Mutating a nanobody against a Paenibacillus universal stress protein

Target, universal stress protein from Paenibacillus: MLFTNILVAFDGSEPSSKALDKAIAFCREDASVKLHVLHIMNLRTMIIGEAMITPPANYEADLMKEAEEIAEEANRRTAGLPNAQAAVVYQGPPAKTILEYAKEQGCDLIVIGNRGHSGFTEMMLGSVSHNVAQHSPIPVLIVK

Starting nanobody, numbered sequentially along the chain: EVQLVESGGGLVQAGGSLRLSCVASGITVGRHWIAWYRQPPGNERDWVATIGGRSLDYADSVKGRFTVSRDNAKNTLYLQMNSLEPEDTATYYCWDKNTQIWGQGTLVTVSS

Here is the predicted structure of the unmutated complex.
């Protein structure tokens, strides 16, 4: 078997859903393959003028709820796969967080979509996919 | 410490019913994705059903005959098995997807 410990970055977009489907196919071909599903939420410090302010009280709760819904979707898609761990949600810079999580979990493959929710054209890689492919010490499978 | 303890297994005649329980400690069943699996004698573990969030999914082989439910007050998952057939004979396990912990299993034997 080529890969034994796979990481998928998932954000609910169509490209990330295709990436997840591919990783699921690996898991179905070989029950010994472990699948990690990672969603990264983007929490930003608000700056207005030269002042830094805290976000409104419900801002973080809304972001957490959205992230939980994305993780739930991944869990539904992997419901019958004992080799797929429940999706985890991290906050941080997406590419760096993907690479660090892959290292921490000992992953031997990263599977990602060619773009996320951003408005990039179909002919260009998203900035996260490009950065991960450029800096990853392990194979990266970009799914179109 | 996370533990899952199955109970309710036993010997039942074909066509009968049985209700299995999975009592959890160290986790909250309502916040986790938990599944039932079964292992027929001499075979690999087969997926039976998964419950999590608002999702409830069953293997085709048990749809319409098996029902999963939760009692959050008792931190317990149930598997109601109706119209049992000899091929349902197996050790039944609950499994927590979030922690990847398995229970010890409970044996169900369905006689013809």
């Amino acid at each position: 078997m080529l890969f034994t410990n796979i990481l998928v970055a998932f954000d609910g977009s169509e490209p990330s859903s295709k990436a997840l489907d591919k990783a699921i196919a690996f898991c179905r071909e070989d029950a010994s393959v472990k699948l990690h599903v990672l969603h990264i939420m983007n929490l930003r410090t608000m700056i207005i003028g030269e002042a830094m302010i805290t976000p409104p009280a419900n801002y973080e709760a809304d972001l957490m709820k959205e992230a939980e819904e994305i993780a739930e979707e991944a869990n539904r898609r992997t419901a019958g796969l004992p080799n797929a761990q429940a999706a985890v949600v991290y906050q941080g810079p997406p590419a760096k967080t993907i690479l660090e999580y892959a290292k921490e979990q000992g992953c031997d493959l990263i599977v990602i979509g060619n773009r996320g929710h951003s408005g990039f054209t179909e002919m260009m890689l998203g900035s996260v996919s490009h950065n991960v492919a450029q800096h990853s010490p392990i194979p990266v499978l970009i799914v179109k | 410490e996370v533990q899952l303890v199955e109970s309710g297994g036993g010997l039942v005649q074909a066509g009968g019913s049985l209700r299995l329980s999975c009592v959890a400690s160290g986790i909250t069943v309502g916040r986790h994705w938990i599944a039932w699996y079964r292992q027929p004698p001499g075979n690999e573990r087969d997926w039976v059903a998964t419950i999590g969030g608002r999702s409830l999914d069953y293997a085709d082989s048990v749809k319409g005959r098996f029902t999963v439910s939760r009692d959050n007050a008792k931190n317990t998952l149930y598997l109601q098995m109706n119209s049992l057939e000899p091929e349902d004979t197996a050790t039944y396990y609950c499994w927590d997807k979030n922690t990847q912990i398995w229970g010890q299993g409970t044996l169900v034997t369905v006689s013809s």

Nothing here is measured: the structures and outcomes are all computed predictions.

1. The starting design is the template, and the mutation is W to K at position 33, where the CDR1 tryptophan lies against target E72, N75 and R76. With lysine in place, the binder is predicted to underperform the template badly. No reliable binding mode emerges, perhaps because a thin, charged chain cannot cover this helix as the ring does.

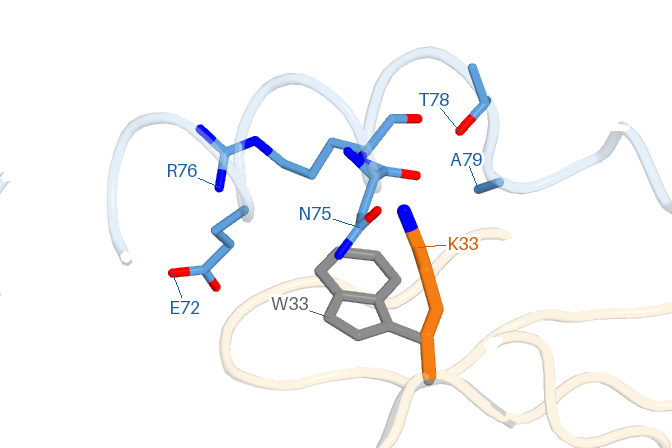
W to K at position 33, overlaid on the template's pose, with the old side chain gray, the new one orange, and target E72, N75, R76, T78 and A79 blue. Here and below, any dashes link polar atoms that lie close in one sampled model; the text follows the consensus of the predictions, so the two can differ.

2. S to D at position 55 changes a CDR2 serine that touches target R76. This mutant is modelled as a worse binder than the template. An acid beside an arginine sounds attractive, but the complex is too uncertain to show whether they pair.

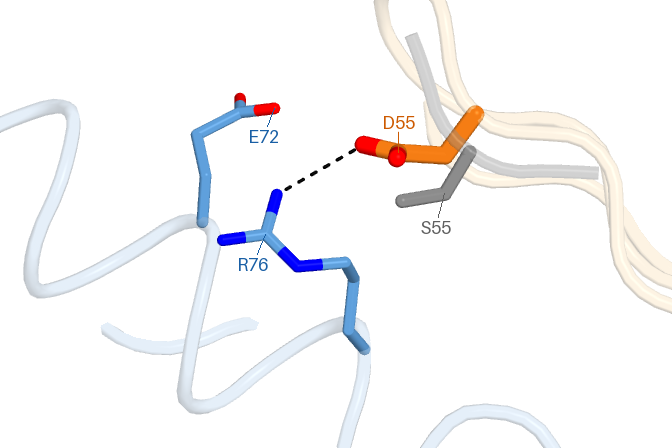
S to D at position 55, with target E72 and R76.

3. S to N at position 55 puts a neutral amide at the same contact with target R76. It gives a compromised predicted affinity and no dependable placement. Since amide and acid both lose, serine's small size may matter.

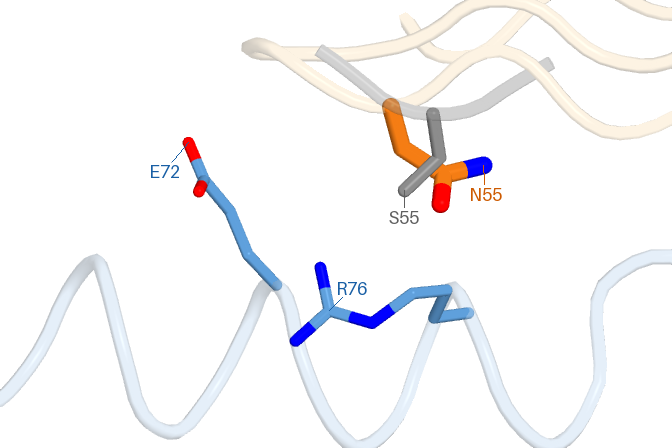
S to N at position 55, with target E72 and R76.

4. N to Y at position 98 replaces a CDR3 asparagine resting on target A86. This one is a drop, expected to bind far worse. Its position on the target is unresolved, though the ring may simply be too bulky.

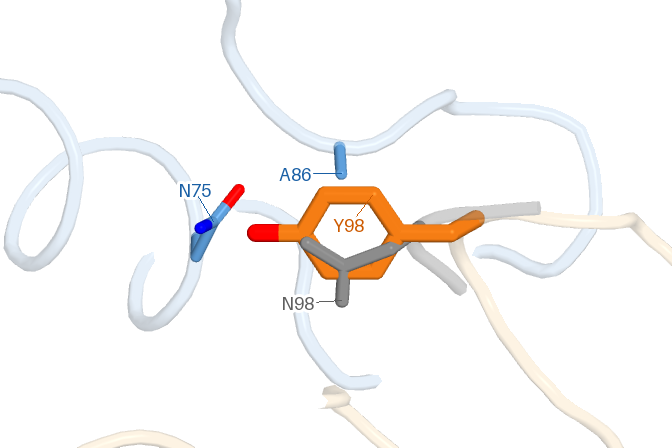
N to Y at position 98, with target N75 and A86.

5. W to F at position 95 shrinks a CDR3 ring that sits on target P82. Once it is introduced, the nanobody becomes a tighter predicted binder, and this is the new template. F95 keeps the proline contact. Binder S55 gains a hydrogen bond to target E72, and the binder's N98 backbone gains one to target Q85, while binder K97 loses some contact with target T78 and Q85. The smaller ring probably lets the loops settle differently.

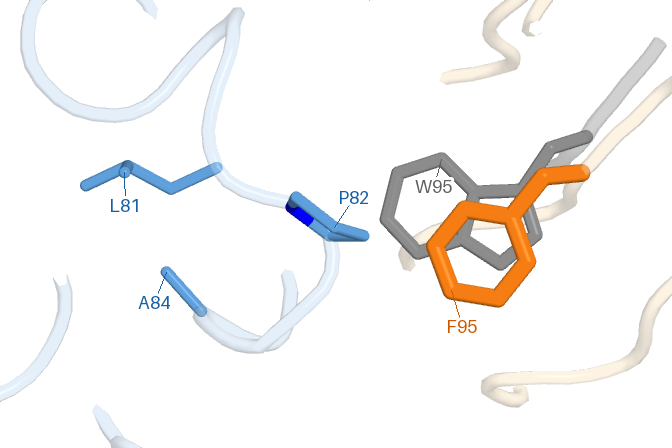
W to F at position 95, with target L81, P82 and A84.

6. G to D at position 52 adds a side chain to a CDR2 glycine that only grazes target E72. With aspartate there, the modelled binder appears to fall far short of the template. It finds no convincing fit, which could reflect crowding or loop strain, possibly worsened by the neighbouring negative charge.

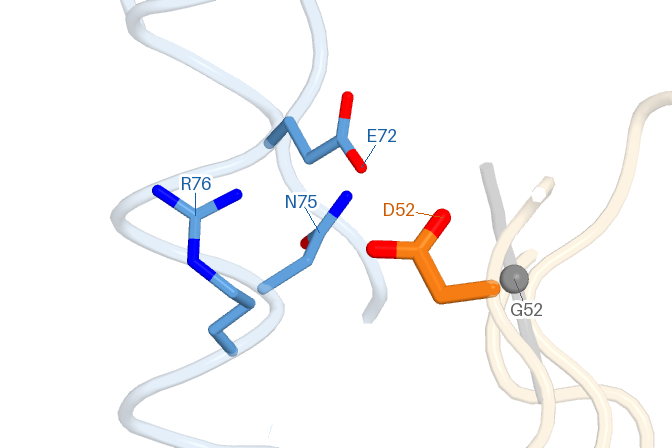
G to D at position 52, overlaid on the template's pose, with target E72, N75 and R76.

7. W to R at position 33 swaps the ring covering target E72, N75 and R76 for a flat, charged group. The mutant is a far worse predicted binder than the template. Its docking is uncertain, and flatness alone seems no substitute for a large aromatic surface.

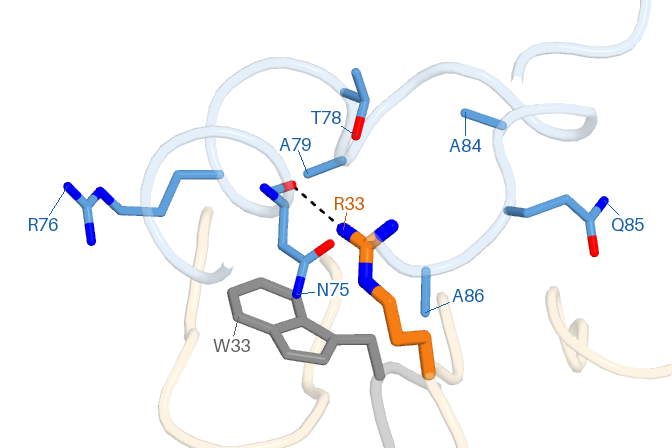
W to R at position 33, with target residues including N75, R76 and A86.

8. W to K at position 33 now goes into the F95 template, where the tryptophan still meets target E72, N75 and R76. Computed affinity is severely compromised, with no trustworthy complex. The change at 95 apparently does nothing to relieve the need for this ring.

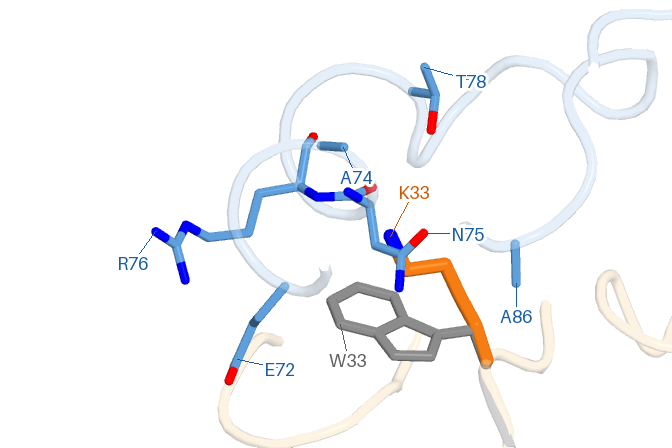
W to K at position 33, overlaid on the template's pose, with target residues including E72, N75 and R76.

9. This mutant combines G to L at position 53 with K to V at position 97. Binder G53 just brushes target E72, whereas binder K97 hydrogen-bonds to the target backbone at T78, L81 and A84 and pairs main chain to main chain with A86. It is a drop, predicted to bind much worse, and no clear binding mode remains. Valine cannot replace lysine's side-chain hydrogen bonds, but the leucine could also be responsible.

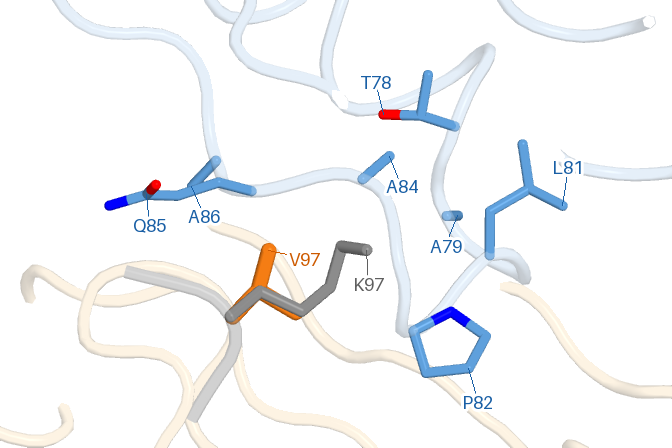
K to V at position 97, overlaid on the template's pose, with target residues including T78, L81, A84 and A86.

10. S to D at position 55 is tried on the F95 template, where serine both touches target R76 and hydrogen-bonds to E72. With this change, the nanobody becomes a weaker predicted binder. D55 forms a salt bridge with target R76 but sits close to the negative E72. The binder's R54 backbone loses its bond to that glutamate, and binder D57 leaves target A79. Repulsion and lost contacts probably outweigh the new ion pair.

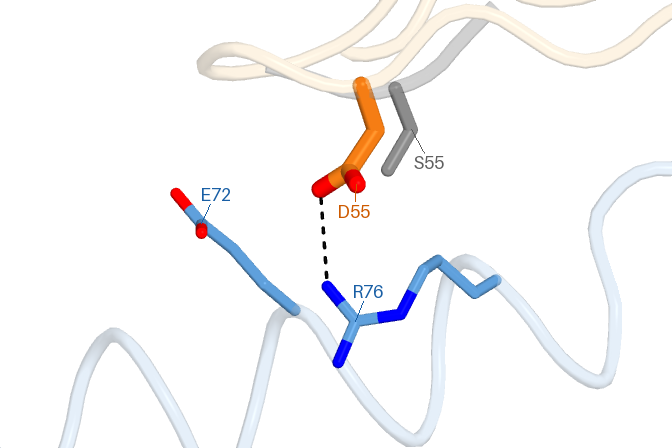
S to D at position 55, with target E72 and R76.

11. G to S at position 52 makes a small, neutral addition to the glycine skimming target E72. With serine in place, the binder is predicted to trail the template by a wide margin, and it cannot be placed reliably. Charge therefore cannot explain both losses here. More likely the site needs glycine's lack of bulk or its backbone freedom.

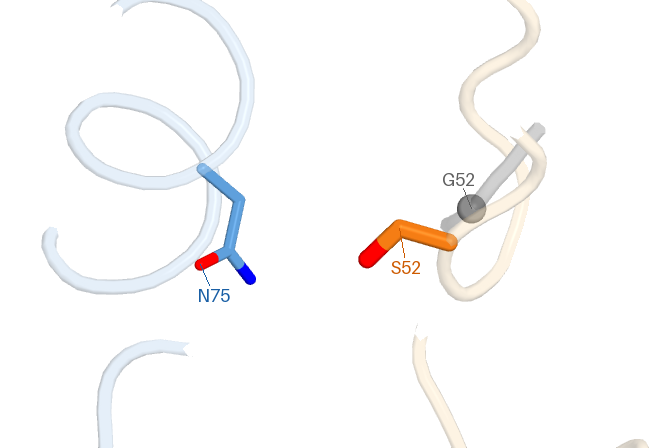
G to S at position 52, with target N75.

12. N to R at position 98 alters a residue that touches target A86 and bonds through its backbone to target Q85. The mutant is computed to be a much worse binder than the template. No credible arrangement emerges, and as with tyrosine, size is a plausible cause.

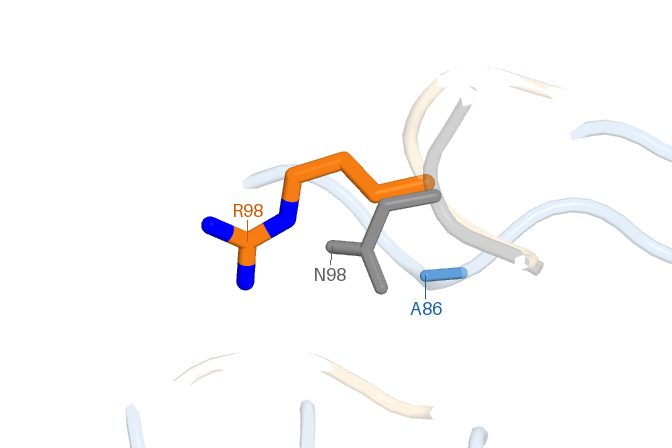
N to R at position 98, with target A86.

13. T to P at position 50 comes with G to A at position 53. Binder T50 touches target A79 and hydrogen-bonds to its backbone, while G53 hardly reaches target E72. Together they give a reduced predicted affinity. Neither new residue holds a steady contact. Binder W33 loses target E72, and binder W47 loses its bond to target A79. Binder Y37 shifts its bond from target G80 to A79, and binder K97 gains packing against target Q85 and A86. Proline's lack of a hydroxyl may contribute, but neither mutation is tested alone.

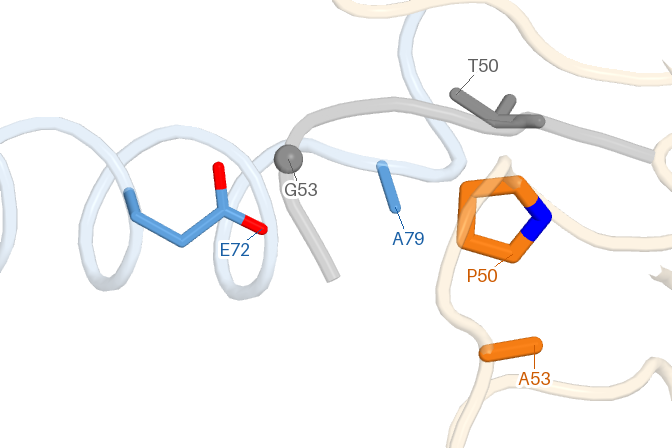
T to P at position 50 and G to A at position 53, with target E72 and A79.

14. N to M at position 98 puts a flexible, nonpolar chain where asparagine meets target Q85 and A86. This is a drop, with far worse predicted binding and no well-defined complex. Three chemically different, larger replacements all lose, suggesting that the loop needs something compact like asparagine.

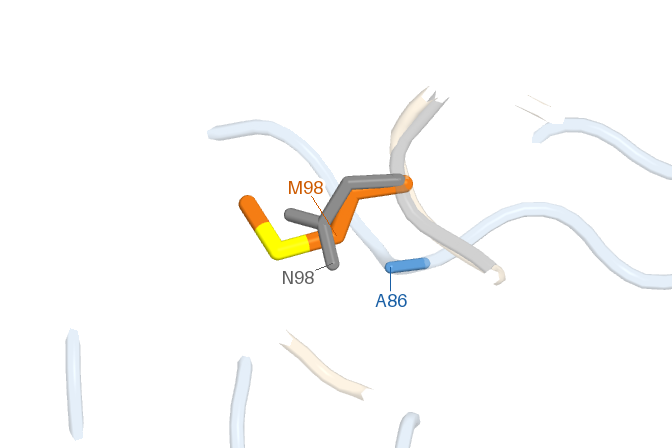
N to M at position 98, overlaid on the template's pose, with target A86.

15. D to L at position 57 removes a CDR2 charge lying against target A79. Once leucine is introduced, the nanobody becomes a far tighter predicted binder and takes over as the template. L57 contacts target R76 as well as A79, and binder K97 now also touches that alanine. A methyl group and the hydrocarbon stem of an arginine probably suit leucine better than a carboxylate, which is costly to take out of water.

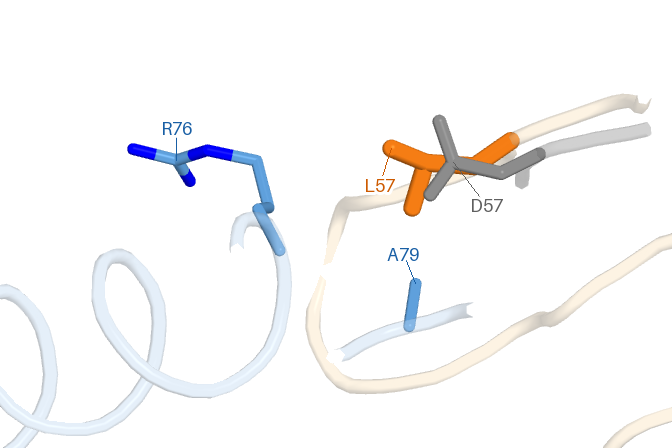
D to L at position 57, with target R76 and A79.

16. F to L at position 95 is paired with Q to L at position 100. Binder F95 rests on target P82, while binder Q100 bonds to that proline's backbone and touches target Q85. With both leucines in place, the binder is predicted to outbind the template, and both are kept. L95 still covers target P82, and L100 trades the hydrogen bond for packing against target K34 alongside Q85. Binder L57 loses target A79. Added nonpolar contact may explain the gain, though neither mutation can be credited separately.

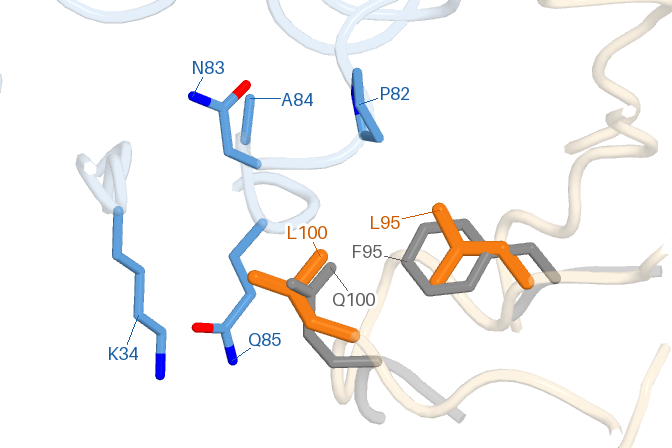
F to L at position 95 and Q to L at position 100, with target K34, P82, N83, A84 and Q85.

The best design overall is mutant 16, which differs from the start by leucines at 57, 95 and 100. It is predicted to bind far better than the starting nanobody, through a confidently modelled interface.

Its sequence: EVQLVESGGGLVQAGGSLRLSCVASGITVGRHWIAWYRQPPGNERDWVATIGGRSLLYADSVKGRFTVSRDNAKNTLYLQMNSLEPEDTATYYCLDKNTLIWGQGTLVTVSS

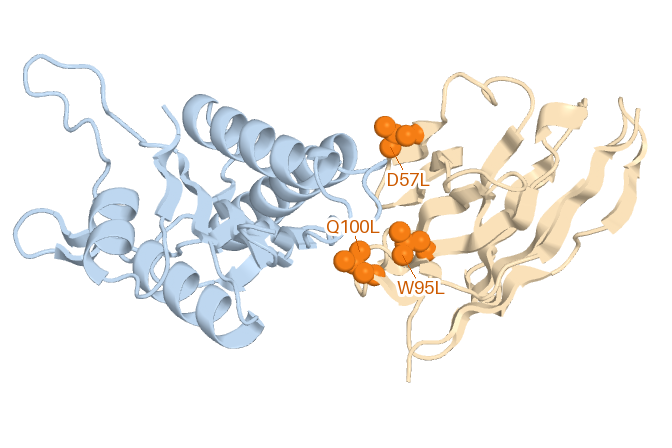
The whole final complex, with the target pale blue, the binder pale orange and the side chains that differ from the start as orange spheres.

For this target, the predictions favor a binder that covers the helix around E72 to R76, the loop from A79 to A86, and nearby K34. On the helix, they favor a broad aromatic at binder position 33 and a small hydroxyl at 55, which in the final model bonds to both target E72 and R76. The target loop offers backbone hydrogen bonds, taken up by binder Y37, W47, T50 and especially K97, so those polar groups are worth keeping.

Nonpolar side chains are favored around that core. Target P82 is covered by binder Y37, W102 and a residue smaller than tryptophan at 95, and leucine fits at binder position 100. Leucine at 57 brings the largest predicted gain, although it is not among the final model's steady contacts, so packing may not be the whole explanation.

The predictions argue against lysine or arginine at binder position 33, adding a side chain at 52, aspartate or asparagine at 55, and larger residues at 98. They also suggest leaving binder T50, G53 and K97 alone, though that evidence comes only from double mutants.